Researcher: The binder covers a largely helical patch of an ANTAR domain-containing protein, where nonpolar side chains lie among charged and polar ones.

The target is MLNSRQEEIINILREYPYTFSRQLVERLGISRARLNQLMIPLIKNNMVKMEGHARATCYSLAKQKKANFRVLELENAKLKKQVKELQRQLEDRKIIERAKEILMAQFDIRPTEAYRKLQEQSMSRRKSMRQVAESILGAYEV

The starting binder is SETIMERLIKSFNRLMRLLEKAKENPEKAWLYKFLAYLAAEQSMRLFKELNGGSDETEEFSEEIKELLRANGVI

Predicted starting complex, target first:
């Protein structure tokens, strides 16, 4: 639970990502001892990072590097799954297009009619469009 | 370039061959019947193109439909 002075510190660090302790003392109008007291729980709870010593001490908002890596790892796995699904859909489309081209060439029908005939077979046979297309390819490309 | 008559003969021969394949391959009969139906439609279109909207065209179309019925296509 942050008090109002600790919230002020966080807001300052959002505006000025690297702020020296004397700048915070000056802006807040408090003693250095009081600033150090306010900072102890912020640092302990991983909200603020302290660097440097004594007069060169500066503060910045803490980054959750371990948590950020885990989030990126999960997003990478999600993206890999999405890419694999898109690759499968593209392959399905290629197979369906080849079957459609065979129907057009062999039976002199227009592309929209060939596609509709494939759809009708997919529905009536309860097979995927890819399965119907693969059957046709097997009949002409064996 | 092929004439309409030549295309009709080819489409009819394809129809007959696909009906034979449907009989020879019971496990793939659905596929060959589907393809036979497409060949039958092509034959009826070409016959109509060749002879126009005539009693002969209607008779040919009915004969094709009877052939499909006899083979369990329709």

How do they meet?

Modeller: All structures and binding effects here are computed, not measured. Binder helix 2 runs from the target's R125, K127 and S135, past its K117, to its F107 and the adjoining loop. Helix 1 adds contacts with target Q106, F107 and D108.

Researcher: What does Q42H do in helix 2?

Modeller: The modelled interface improves, making this design the incumbent. Glutamine touches target F107, while histidine also reaches D108, perhaps because its flat, polar ring suits both neighbours. Binder Y32 also picks up target A139.

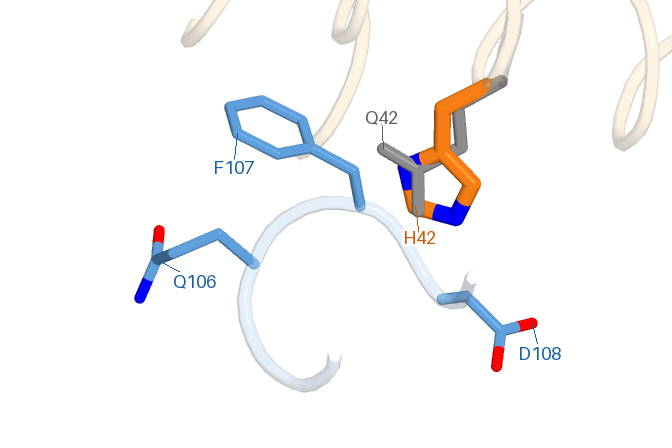
Q42H beside target Q106, F107 and D108, with the old side chain gray, the new one orange and target residues blue. In every panel, a dashed line is a polar contact in that particular model; the text counts only contacts that most of the models share.

Researcher: And T57S, in helix 3?

Modeller: The prediction is essentially unchanged, so the incumbent stays. Neither residue keeps contact with the target. Binder Y32 lets go of target A139, suggesting that this contact matters little.

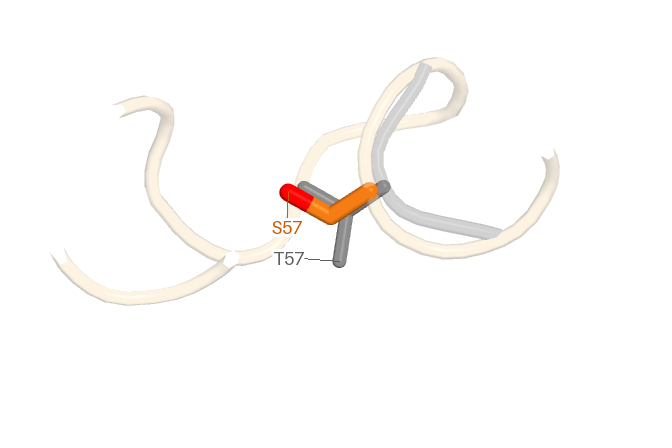
T57S, with no target residue near enough to draw.

Researcher: What about A39K, in helix 2?

Modeller: It is predicted to bind worse and is dropped. Lysine keeps alanine's contact with target F107 and adds a hydrogen bond to the Q106 backbone. However, binder R14 and L18 lose F107, and R14 loses its bond to the Q106 side chain. The longer residue probably crowds helix 1.

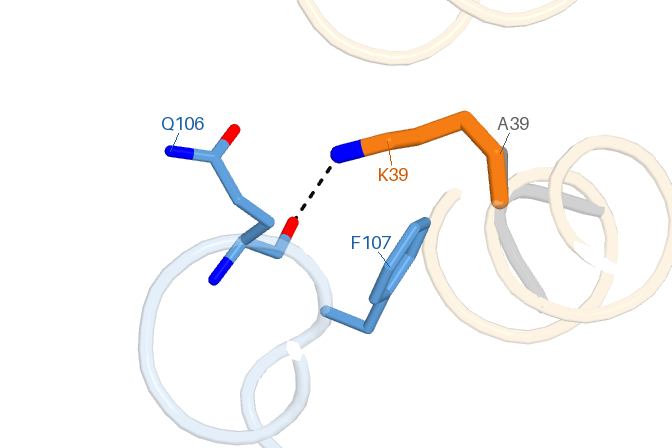
A39K with target Q106 and F107.

Researcher: How do Y37Q and L38W fare together in that helix?

Modeller: The calculation strongly disfavors them and cannot place the binder reliably. In the incumbent, Y37 only grazes target K117, whereas L38 nestles against L103, F107 and K117. Tryptophan may be too large there, but the two mutations are not separated.

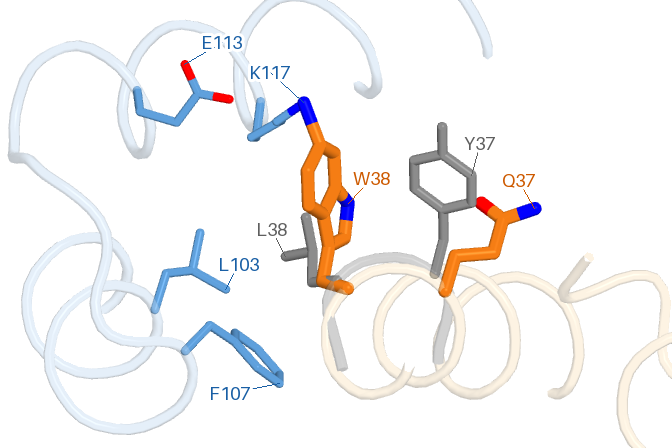
Y37Q and L38W with target L103, F107, E113 and K117.

Researcher: What happens with G53D, in a binder loop?

Modeller: The modelled interface is about as good, and the incumbent stands. Neither glycine nor aspartate engages the target. Binder Y32 again leaves target A139 at no evident cost.

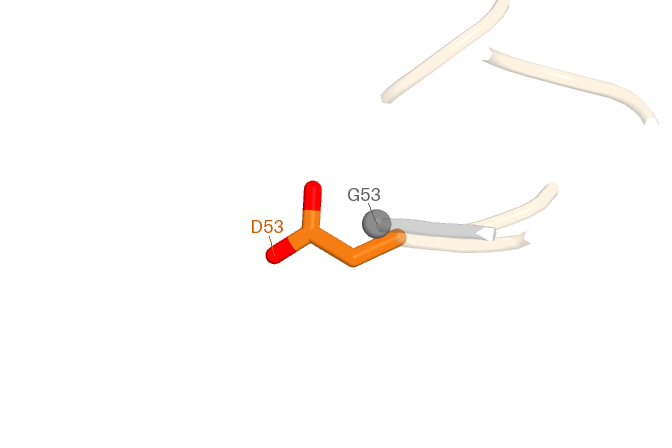
G53D, with no target residue close enough to show.

Researcher: And R14H, in helix 1?

Modeller: This design is predicted to bind better and becomes the incumbent. Arginine hydrogen-bonds to the backbone and side chain of target Q106. Histidine gives up those bonds, still touches Q106 and F107, and adds packing and a hydrogen bond with Y140. A compact ring seems to suit this aromatic corner, even though binder L38 loses target L103.

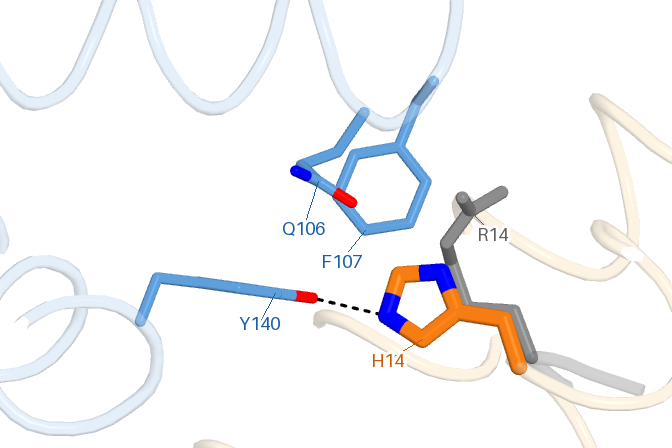
R14H with target Q106, F107 and Y140.

Researcher: What does L35F do in helix 2?

Modeller: The modelled interface deteriorates sharply, so leucine stays. It touches target F107 and Y140, and phenylalanine adds L103, I136 and A139. Yet binder H14 loses target Q106, W30 loses K127 and L31 loses I136. The ring may win its contacts by displacing its neighbours.

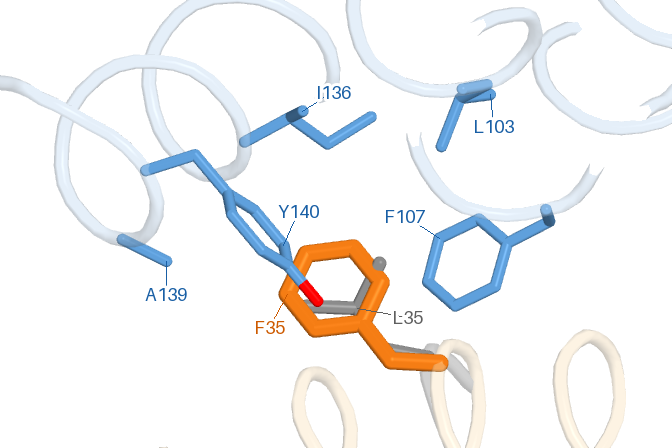
L35F among target L103, F107, I136, A139 and Y140.

Researcher: What about E41D with H42D, further along?

Modeller: The pair is predicted to bind much worse and is discarded. Binder E41, though near target E113, forms a salt bridge with K117 that the shorter aspartate lacks. Binder D42 still touches target F107 but puts negative charge beside D108. Either change could account for the loss.

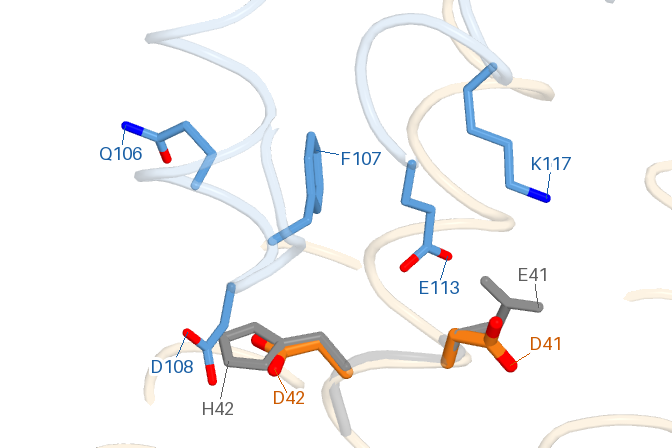
E41D and H42D with target Q106, F107, D108, E113 and K117.

Researcher: And F34D, also in helix 2?

Modeller: It is heavily disfavored by the calculation, which finds no dependable binding arrangement. The incumbent's phenylalanine lies against target K117 and Q121, whose hydrocarbon stretches can support a ring. A short, charged aspartate probably cannot replace that packing, even with a lysine nearby.

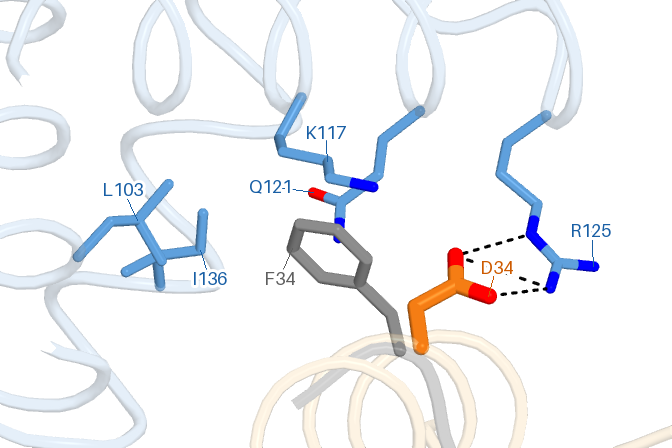
F34D with target L103, K117, Q121, R125 and I136.

Researcher: How does L18E fare in helix 1?

Modeller: Predicted binding is far worse, and the incumbent remains. Leucine rests on target F107, whereas glutamate leaves it and only brushes Y140. Binder R7 regains a salt bridge with target D108, and L38 regains L103, but these apparently cannot offset putting charge into a nonpolar contact.

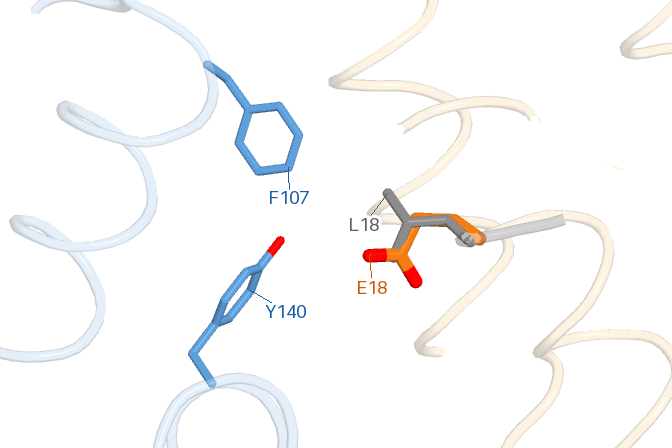
L18E near target F107 and Y140.

Researcher: What about L31W, in helix 2?

Modeller: The calculation strongly disfavors it, leaving the binder's placement uncertain. The incumbent's leucine fits against target S135 and I136, where there may be too little room for tryptophan.

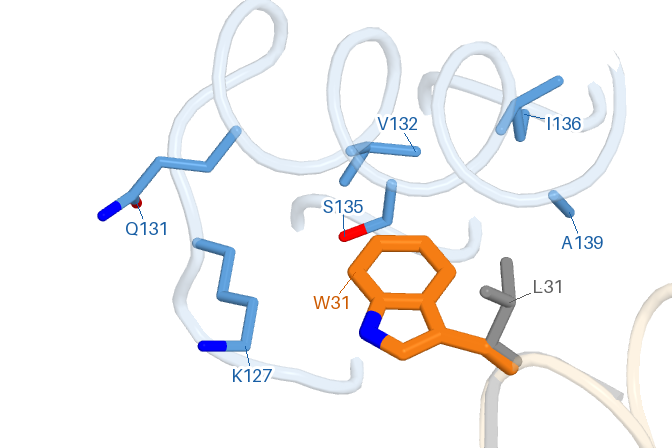
L31W with target K127, Q131, V132, S135, I136 and A139.

Researcher: And F12Y in helix 1, with K65R in helix 3?

Modeller: The modelled interface improves, and both mutations pass into the new incumbent. Neither position holds a lasting target contact before or after, so contacts do not explain the gain, and neither mutation can be credited alone.

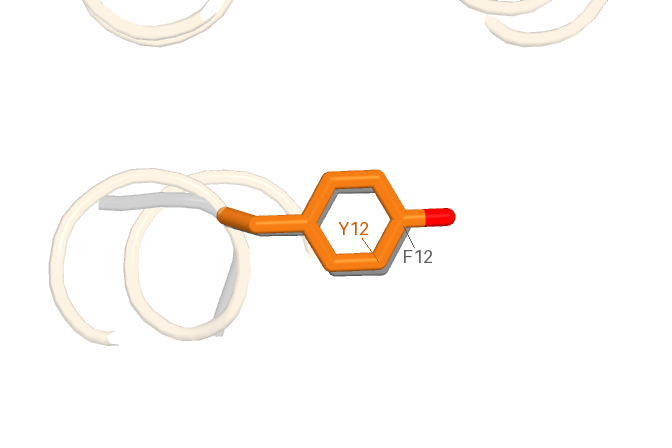
F12Y, with no target residue within drawing range.

Researcher: What does F34A do?

Modeller: It is predicted to bind worse, so phenylalanine stays. Alanine keeps target Q121 but loses K117. Both replacements here remove the ring, which suggests its broad surface matters, while alanine's milder penalty may reflect its lack of charge.

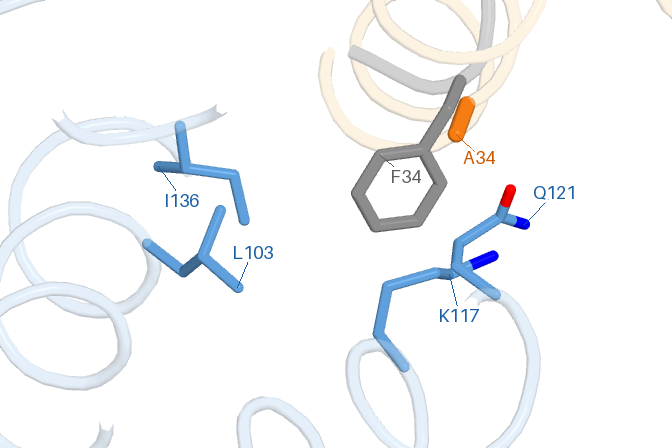
F34A with target L103, K117, Q121 and I136.

Researcher: How about L18A with L31F?

Modeller: The modelled interface deteriorates greatly, and neither is kept. Binder A18 loses leucine's contact with target F107, while F31 adds A139 to S135 and I136. Binder H14 also loses target Q106, and W30 loses S135. A gap at one site or crowding at the other could be responsible.

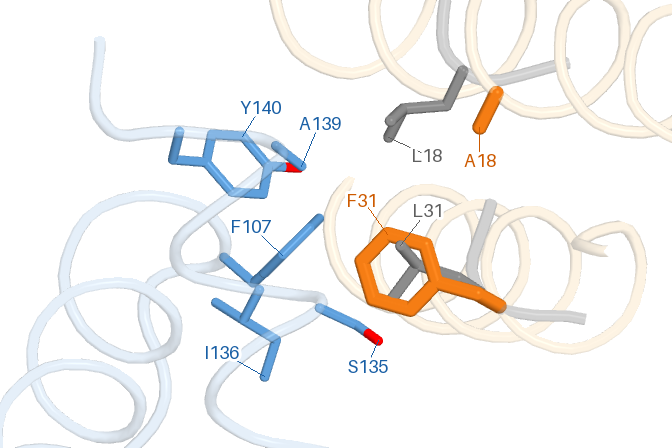
L18A and L31F with target F107, S135, I136, A139 and Y140.

Researcher: And L31F with A39E?

Modeller: This design is predicted to bind far worse than the incumbent. Binder F31 again adds target A139, and E39 touches F107 as alanine does. But binder H14 loses target Y140, hydrogen bond included, and L18 loses F107. That resembles the helix 1 disruption with A39K, although L31F may contribute.

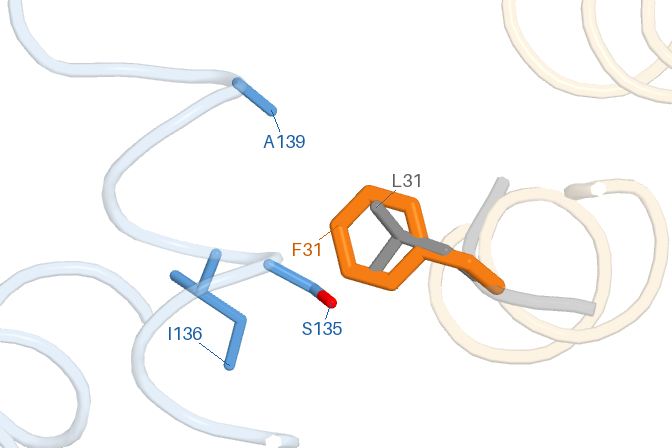
L31F with target S135, I136 and A139.

Researcher: What happens with A39P?

Modeller: It is strongly disfavored by the calculation, with no trustworthy bound arrangement. Alanine sits against target F107. Proline lacks the backbone hydrogen a helix uses for bonding, so it may distort helix 2 there.

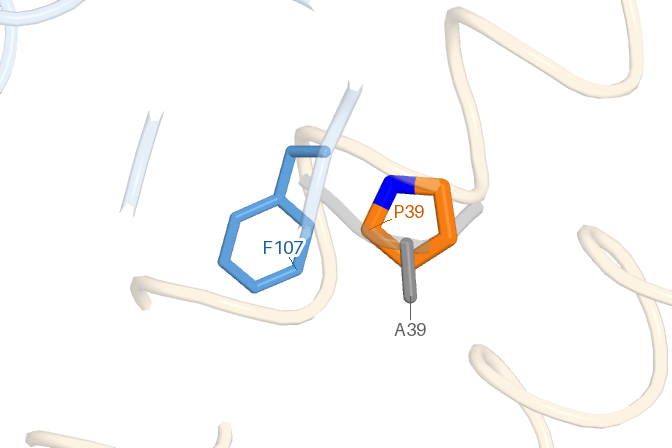
A39P beside target F107.

Researcher: Which design comes out best overall?

Modeller: The incumbent carrying Q42H, R14H, F12Y and K65R. It is predicted to bind far better than the start, with a confidently modelled interface.

Its sequence is SETIMERLIKSYNHLMRLLEKAKENPEKAWLYKFLAYLAAEHSMRLFKELNGGSDETEEFSEEIRELLRANGVI

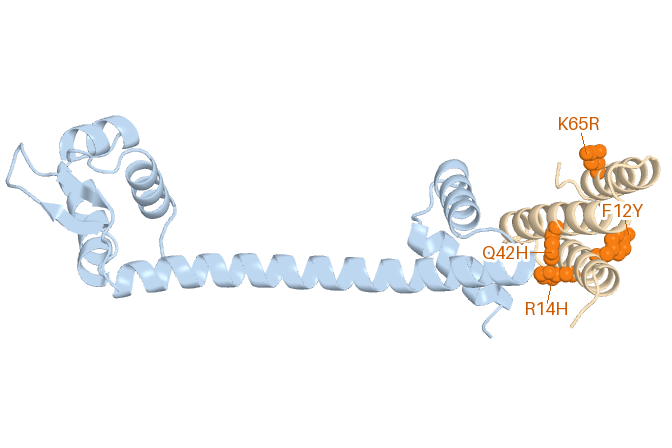
The final complex, with the target pale blue, the binder pale orange and side chains that differ from the start as orange spheres.

Researcher: So what does this target want from a binder?

Modeller: The predictions favor closely fitted packing around target F107, from binder leucines at 18, 35 and 38 and a small alanine at 39. Histidines flank that core, at binder 14 beside target Y140 and at 42 beside D108. Further along, they favor phenylalanine at binder 34 against target K117 and Q121, and leucine at 31 against S135 and I136.

Binder E41 keeps its salt bridge with target K117. Binder W30 lies against target R125, K127 and S135, and R45 hydrogen-bonds to the backbone of F107 and D108, though neither W30 nor R45 is varied.

The predictions argue against acids at binder 18 or 34, bulky rings at 31 or 35, and long side chains or proline at 39. Tryptophan at 38 and aspartates at 41 and 42 are suspect on paired evidence only. Extra contacts from one residue are not favored when its neighbours lose their hold on the target.